The starting design is an antibody Fv set against a Cro/Cl family transcriptional regulator.

Target: MTQRLKLKDYADRFGQTKAASDLGVYQSAIFKAINSKRNITVTVHEDGSVSAEELKPFPSNRRDSQAA

Starting design: VH: QVQLVQSGAEVKKPGSSVKVSCKASGGTLHLYFVHWVRQAPGQGLEWIGRIFQEFGWINYNQKFKGRATITADKSTSTAYMELSSLRSEDTAVYYCARIENGRGYTFGYWGQGTLVTVSS VL: QIQLTQSPSSLSASVGDRVTITCSASSSVKYLYWYQQKPGKAPKAWIYYTDKLESGVPSRFSGSGSGTDYTLTISSLQPEDFATYYCQQQEGATWTFGGGTKVEIK

Here is the predicted structure of the unmutated complex.
């Protein structure tokens, strides 16, 4: 059985320091990802390992592509 | 730095039960898998089971299913392993252990061990 | 569940000797792990992911192998290396250990 949480929910529940350690990044990366509201889902696997994946829109980064 | 401190040695009679405790420094044991491993005198290591209290995940080695009960208490940051219907071959040092992040599935943190002696 | 068979169960060696310990799995595993244990103490994590040394482990130790056959090698045995070594694997939600190899002074 696995558990899946949004990165913000994971960090709120487990702490940003533990979240950073679990995902192999600096704590500043966790802070920045949360503040940028990146769509990251954290999976806690049955074996105790932790992974994450990010959903990005396709096509990516359409905020400023109205004119060329 | 994580420290795991276990309860003291116990002498038990066959047919009885023993409950070993494991307390983690820092009060966050519920956020980690806590594993239980035993070692009979002069013998190797045997995994008993584990608990991840935050999600209610508990797993047992099939050999101990029905006799071992692993629990935890978030308020005291303590995990427990209870073994029932004790026999002489259950005489062993019982360890709690935790996986070290970034080291795959190795146990990087161990309690000091609790000797349980089962004698008639 | 996967069984691990260590060979030899014990060995006698002199300081400076090259020592090789084997661990065979009953079916293929992705990674193998090693522990060092001295009498009266808990095991210490020694080698992870088959060939990576834990912090503080001397470079005379090495691990190798794949599939079902794995080794721990000590290139030049030192006095502090006399101990029992255990292999360990994890596939699925179970942990299994080898029976151990006791390295004794000759």
């Amino acid at each position: 059985m696995t558990q899946r949480l949004k990165l913000k929910d994971y960090a709120d529940r487990f702490g940003q320091t533990k979240a950073a350690s679990d995902l192999g990044v600096y704590q500043s990366a966790i802070f920045k990802a949360i503040n940028s509201k990146r769509n990251i889902t954290v999976t806690v696997h049955e074996d105790g390992s932790v992974s994450a994946e990010e959903l990005k829109p396709f096509p990516s980064n359409r905020r400023d592509s109205q004119a060329a | 730095q994580v420290q795991l401190v276990q309860s003291g040695a116990e002498v038990k009679k066959p047919g009885s039960s023993v409950k070993v405790s494991c307390k983690a420094s820092g009060g966050t044991l519920h956020l980690y898998f806590v594993h239980w491993v035993r070692q009979a005198p002069g013998q190797g290591l045997e995994w008993i089971g584990r608990i991840f209290q935050e999600f209610g995940w508990i797993n047992y080695n099939q050999k101990f299913k029905g006799r071992a009960t692993i629990t935890a208490d978030k308020s005291t940051s303590t995990a427990y392993m209870e073994l029932s219907s004790l026999r002489s071959e259950d005489t062993a040092v019982y360890y709690c252990a935790r996986i070290e992040n970034g080291r795959g599935y190795t146990f990087g943190y161990w309690g000091q061990g609790t000797l349980v002696t089962v004698s008639s | 569940q996967i069984q691990l068979t260590q060979s030899p169960s014990s060995l006698s060696a002199s300081v400076g000797d090259r020592v090789t310990i084997t661990c065979s799995a009953s079916s293929s595993v992705k990674y193998l792990y090693w522990y060092q244990q001295k009498p009266g103490k808990a095991p210490k994590a020694w080698i992870y992911y088959t060939d990576k040394l834990e912090s503080g482990v001397p470079s005379r130790f090495s691990g190798s192998g794949s599939g079902t056959d794995y080794t721990l090698t000590i290139s030049s045995l030192q006095p502090e290396d006399f101990a029992t070594y255990y292999c360990q694997q994890q596939e699925g939600a179970t942990w299994t250990f080898g029976g151990g190899t006791k390295v004794e002074i000759k």

All structures and binding effects here are predicted by computation; none is measured in a laboratory. Numbering runs sequentially along each chain. Binder residues carry VH or VL, and residues without that label are the target's.

VH makes most of the contact. VH Leu31, Tyr32, Phe52 and Glu54 cover the target's helical residues Arg13, Phe14 and Lys18, while VH Phe55 and Trp57 lie over the strands at Gln3 and Val44. VH Asn101 hydrogen-bonds to Ser21 and Asp22, and VH Phe33, Arg50 and Tyr105 meet the loop from Glu46 to Gly48. This design is the first incumbent, the best so far, against which a step is judged.

## Step 1: VL Q90Y

How does binding shift, if at all, with VL Q90Y?

Prediction: It shifts downward. VL Gln90 only grazes the target's Asp47, and with tyrosine there the complex cannot be placed reliably. The ring may be too bulky for its present surroundings.

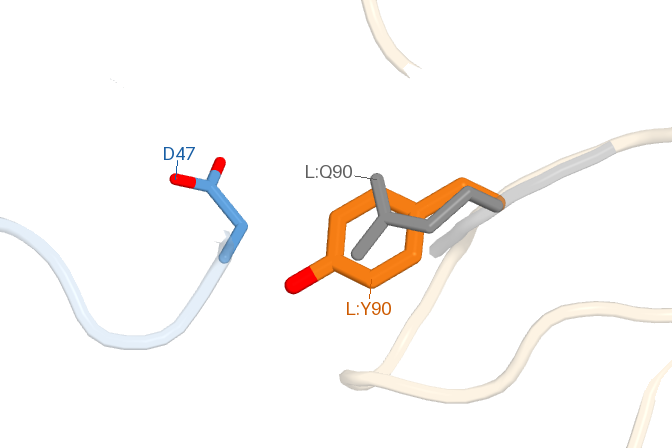
VL Q90Y near the target's Asp47, with the old side chain gray, the new one orange and the target's residues blue. In every panel, a dashed line is a polar contact in that particular model; some don't hold up in repeat predictions, and the text doesn't count them.

## Step 2: VH E54D

Does VH E54D compromise binding relative to the incumbent?

Prediction: Yes, it does. VH Glu54 rests against Arg13 and Phe14 and forms a salt bridge with the arginine. The variant has no dependable pose. Aspartate keeps the charge but is one carbon shorter, which suggests that reach matters.

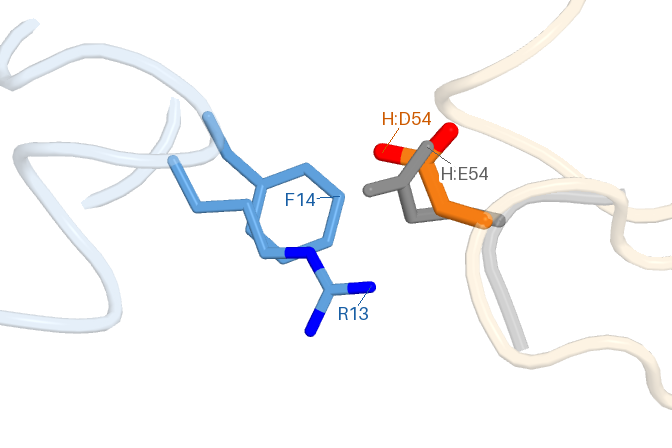
VH E54D beside the target's Arg13 and Phe14.

## Step 3: VH F55L

Is the VH F55L variant worse at binding than the incumbent?

Prediction: Yes, it is worse. VH Phe55 sits among Gln3, Arg13, Phe14 and Val44, spanning helix and strands. Leucine is also hydrophobic but probably cannot cover the same surface, though its placement is uncertain.

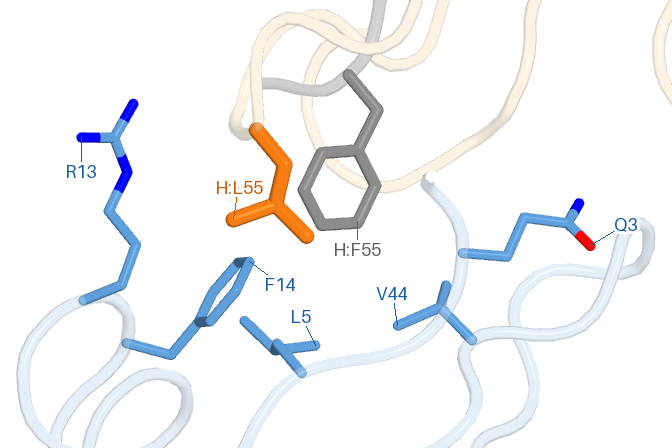
VH F55L among the target's Gln3, Arg13, Phe14 and Val44.

## Step 4: VH N101H

Which way, if any, does VH N101H move binding?

Prediction: It stays about level. VH Asn101 hydrogen-bonds to Ser21 and Asp22, whereas histidine bonds to the Ser21 backbone and leans on both residues. The exchange appears roughly even, and the incumbent stays.

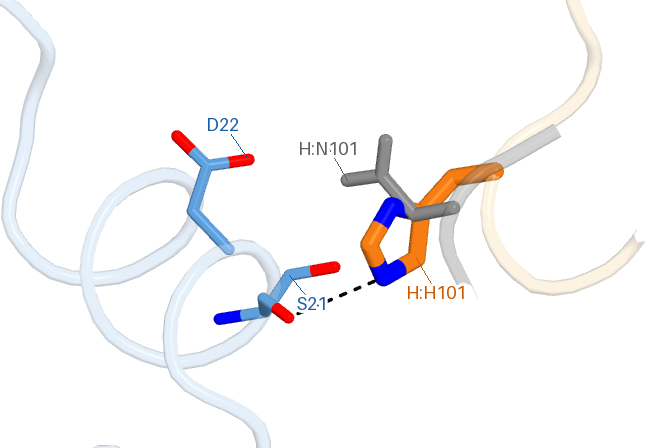
VH N101H beside the target's Ser21 and Asp22.

## Step 5: VH G102L

Does swapping in VH G102L compromise binding?

Prediction: No, it's an improvement, and the swap is kept. VH Gly102 has no lasting contact with the target. Leucine lies against Asp22 and Val44, and its backbone hydrogen-bonds to Asp22. Elsewhere, VH Phe55 gains Leu5 and VH Tyr105 loses its hydrogen bond to Asp47. Filling the space that glycine leaves empty plausibly outweighs that loss.

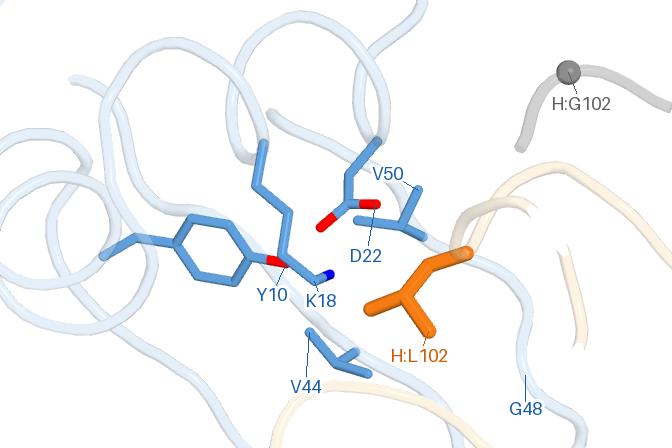
VH G102L with target residues including Asp22, Val44 and Val50.

## Step 6: VH L31I

Does VH L31I bind worse than the new incumbent?

Prediction: No, it is about equivalent. Both isomers touch Phe14 and Lys18, although only VH Leu31 makes a backbone hydrogen bond to Lys18. The site seems to accept either branching pattern. Leucine stays.

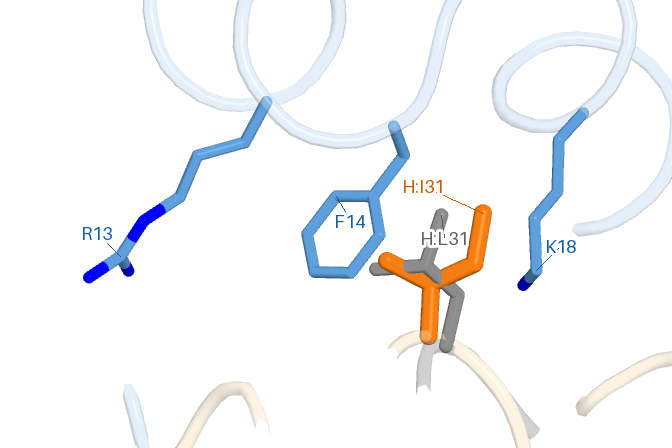
VH L31I beside the target's Arg13, Phe14 and Lys18.

## Step 7: VH F55I

How does binding shift, if at all, with VH F55I?

Prediction: It shifts sharply downward. The ring of VH Phe55 now contacts Gln3, Leu5, Phe14 and Val44, and isoleucine leaves no trustworthy pose. Taken with the leucine result, this suggests that the site needs a broad, flat ring as well as hydrophobicity.

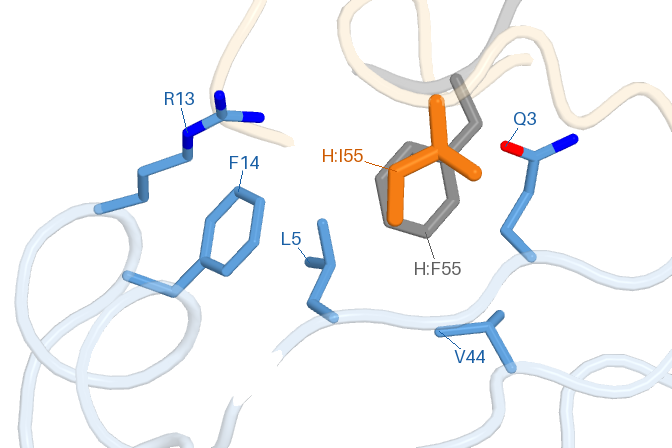
VH F55I among the target's Gln3, Leu5, Phe14 and Val44.

## Step 8: VH F55L, VH N101S, VL A93S

Do VH F55L, VH N101S and VL A93S together compromise binding?

Prediction: Yes, severely. The swaps replace the VH Phe55 ring, the VH Asn101 that bonds to Ser21, and VL Ala93, which brushes Asp47. No reliable arrangement emerges. VH F55L hurts alone and probably contributes, but each swap's share is unknown.

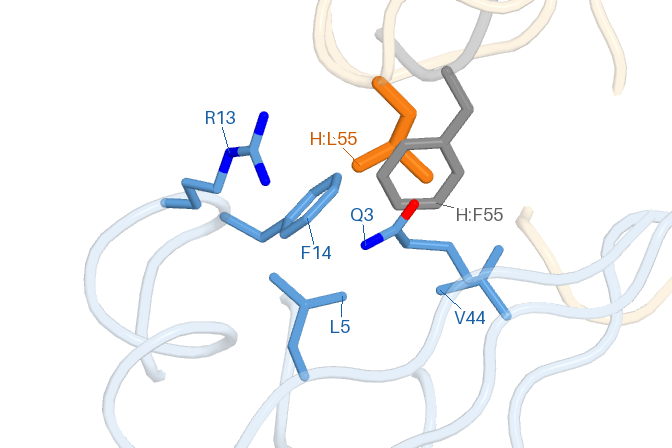
VH F55L with the target's Gln3, Leu5, Arg13, Phe14 and Val44.

## Step 9: VH Y105L

Is VH Y105L worse at binding than the incumbent?

Prediction: No, it is better, and it becomes the incumbent. Without its earlier hydrogen bond, VH Tyr105 only skims Asp47 and Ser49. Leucine settles against Gly48 and Ser49, so a compact nonpolar side chain seems to fit this loop more closely.

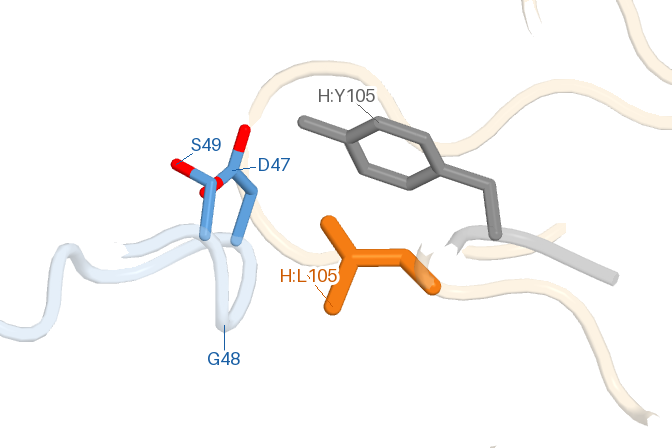
VH Y105L beside the target's Asp47, Gly48 and Ser49.

## Step 10: VL Q90Y

On this incumbent, what does VL Q90Y do to binding?

Prediction: It lowers it greatly. Tyrosine presses on Asp47, which glutamine hardly reaches. However, VH Phe55 loses Leu5, VH Asn101 loses its bond to Ser21, and VL Ala93 loses Glu46. The added bulk may nudge the target away from its other partners.

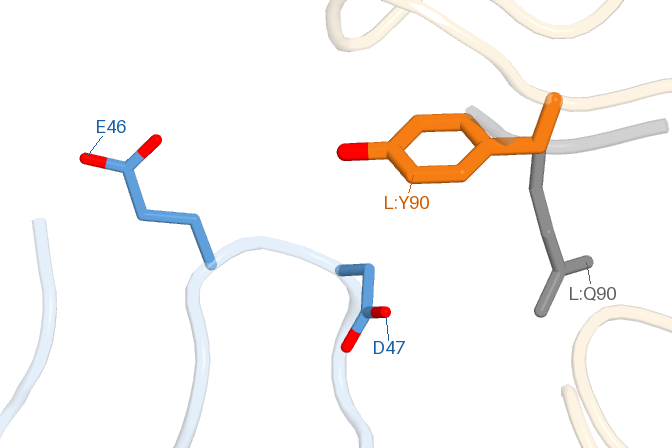
VL Q90Y beside the target's Glu46 and Asp47.

## Step 11: VH Y32D

Does VH Y32D compromise binding relative to the incumbent?

Prediction: Yes, badly. VH Tyr32 lies against Lys18. An acid might seem a natural partner for lysine, yet the variant has no dependable pose. The useful contact is probably between the ring and lysine's long side chain, which short aspartate would struggle to reproduce.

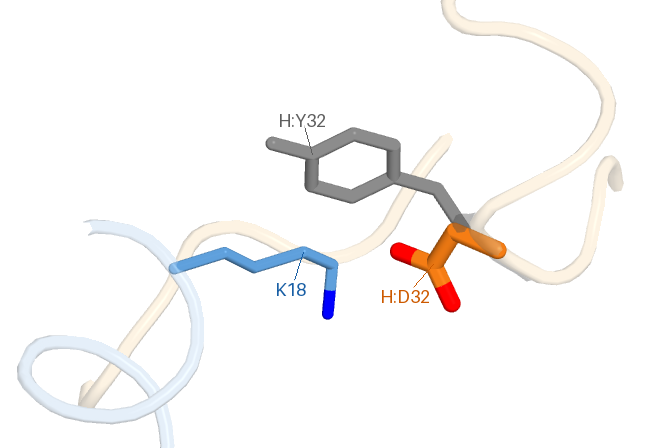
VH Y32D near the target's Lys18.

## Step 12: VH R50I

Is the VH R50I variant a worse binder than the incumbent?

Prediction: Yes, far worse. VH Arg50 hydrogen-bonds to the backbone of Glu46. Isoleucine's side chain has neither the length nor a donor for that bond. The pose becomes uncertain, perhaps because the loop loses an anchor.

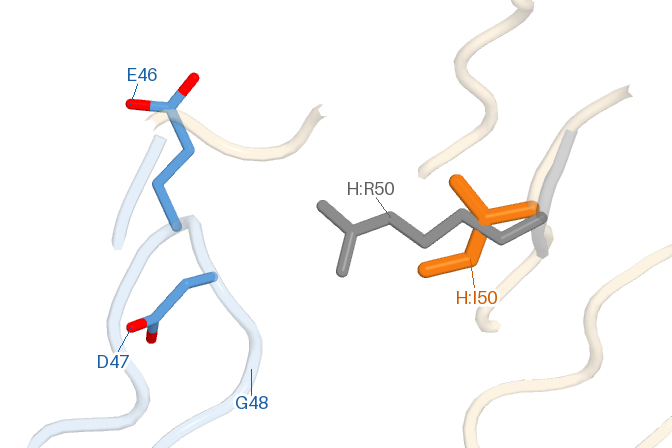
VH R50I near the target's Glu46, Asp47 and Gly48.

## Step 13: VH W57F

How does binding shift, if at all, with VH W57F?

Prediction: It shifts steeply downward. VH Trp57 covers Met1, Thr2, Gln3 and Val44, while phenylalanine keeps only Met1 and Gln3. VH Glu54 also loses a backbone hydrogen bond to Arg13. The smaller ring apparently cannot span this patch.

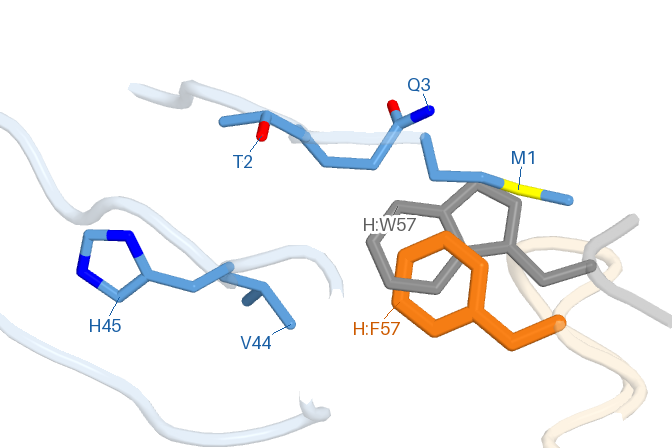
VH W57F with the target's Met1, Thr2, Gln3, Val44 and His45.

## Step 14: VH L31D, Y32E, R103L

Does combining VH L31D, VH Y32E and VH R103L compromise binding?

Prediction: Yes, heavily. In the incumbent, VH Leu31 touches Phe14 and Lys18, VH Tyr32 touches Lys18, and VH Arg103 touches Gly24. The variant cannot be placed with confidence. Acids may be poor substitutes for this packing, as step 11 suggests, but no swap can be singled out.

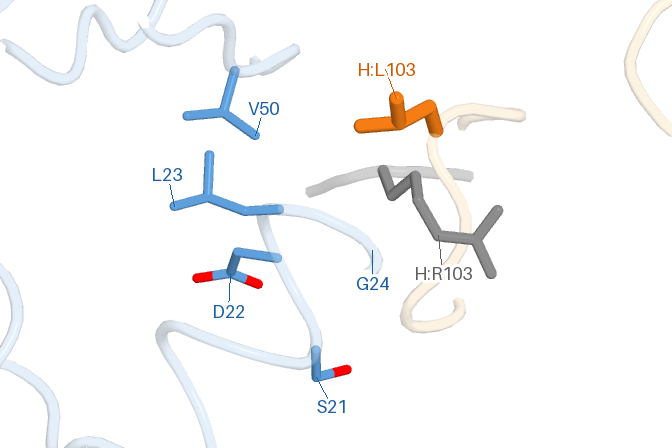
VH R103L near the target's Ser21, Asp22, Leu23 and Gly24.

## Step 15: VH F33I, VL L32I, VL Q90Y

Is a variant with VH F33I, VL L32I and VL Q90Y worse at binding than the incumbent?

Prediction: No, it is far better, and all three swaps are kept. VH Phe33 rests on Gly48, whereas isoleucine only grazes Asp47 and Gly48. VL position 32 has no lasting target contact before or after. VL Tyr90 again presses on Asp47, now without the losses of step 10. VL Ala93 gains Asp47, and VH Arg103 gains both packing and a backbone-to-backbone hydrogen bond with Asp22.

The companion swaps may make room for a tyrosine that hurts alone. That is an inference, and the credit belongs to the combination.

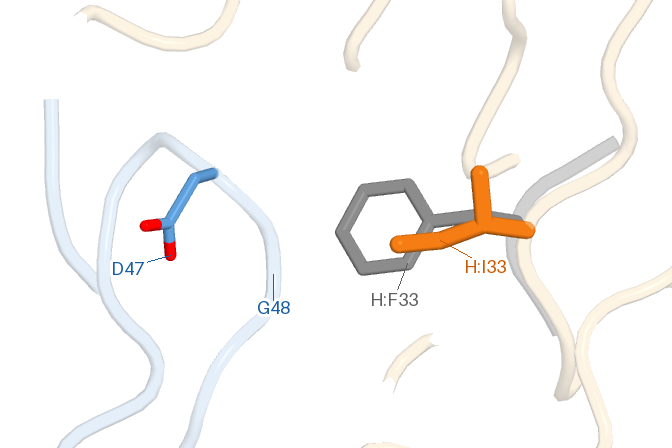
VH F33I beside the target's Asp47 and Gly48.

## Step 16: VH I33P, N101S, L102G

How does binding respond to VH I33P, VH N101S and VH L102G together?

Prediction: It shifts downward, so the incumbent stays. VH position 33 remains marginal, brushing Gly48. VH Ser101 bonds to Asp22 in place of Ser21. VH Gly102 gives up leucine's hydrogen bond and its packing against Asp22, Val44 and Val50. VH Arg103 also loses Asp22, and VH Leu31 its bond to Lys18. Step 5 makes the missing leucine a likely contributor, though the swaps are not separated here.

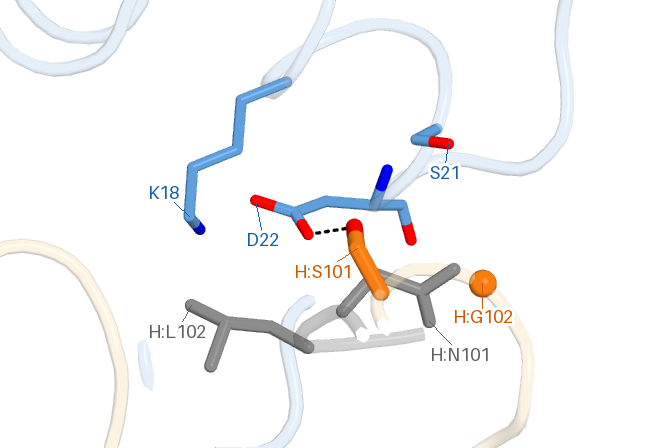
VH L102G and N101S near the target's Lys18, Ser21 and Asp22.

## What the target wants

The best design comes from step 15 and is predicted to bind far better than the start. It carries VH F33I, G102L and Y105L with VL L32I and Q90Y.

Final design: VH: QVQLVQSGAEVKKPGSSVKVSCKASGGTLHLYIVHWVRQAPGQGLEWIGRIFQEFGWINYNQKFKGRATITADKSTSTAYMELSSLRSEDTAVYYCARIENLRGLTFGYWGQGTLVTVSS VL: QIQLTQSPSSLSASVGDRVTITCSASSSVKYIYWYQQKPGKAPKAWIYYTDKLESGVPSRFSGSGSGTDYTLTISSLQPEDFATYYCQQYEGATWTFGGGTKVEIK

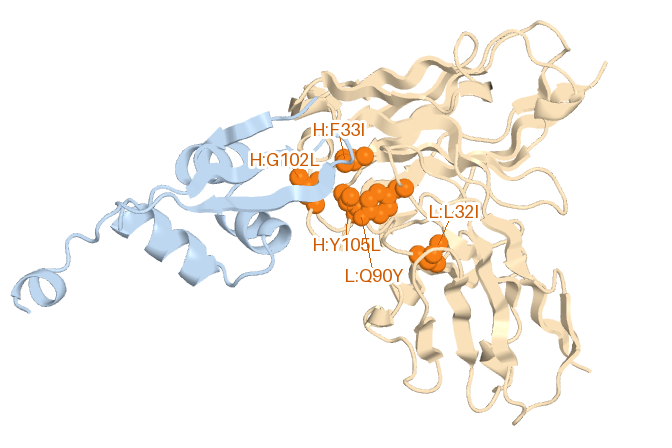
The final complex, with the target pale blue, the binder pale orange and the side chains that differ from the start as orange spheres.

The predictions favor broad aromatic rings over the target's strands: VH Phe55 between Phe14 and Val44, and VH Trp57 across the N-terminal residues and Val44. Along the helical face, they favor leucine or isoleucine at VH 31, VH Tyr32 against Lys18, and VH Glu54 reaching Arg13. Near Ser21 and Asp22, they favor a hydrogen-bonding asparagine or histidine at VH 101, with VH Leu102 extending to Val44 and Val50.

At the loop from Glu46 to Ser49, they favor VH Arg50 as a hydrogen-bond donor and VH Leu105 for close packing. VL Tyr90 is favored only in the company of VH Ile33 and VL Ile32.

They disfavor aliphatic replacements at VH 50 and 55, a smaller ring at VH 57, a shorter acid at VH 54, an acid at VH 32 and glycine at VH 102. In these models, a side chain's size, shape and neighbors matter even when its charge or hydrophobicity looks suitable.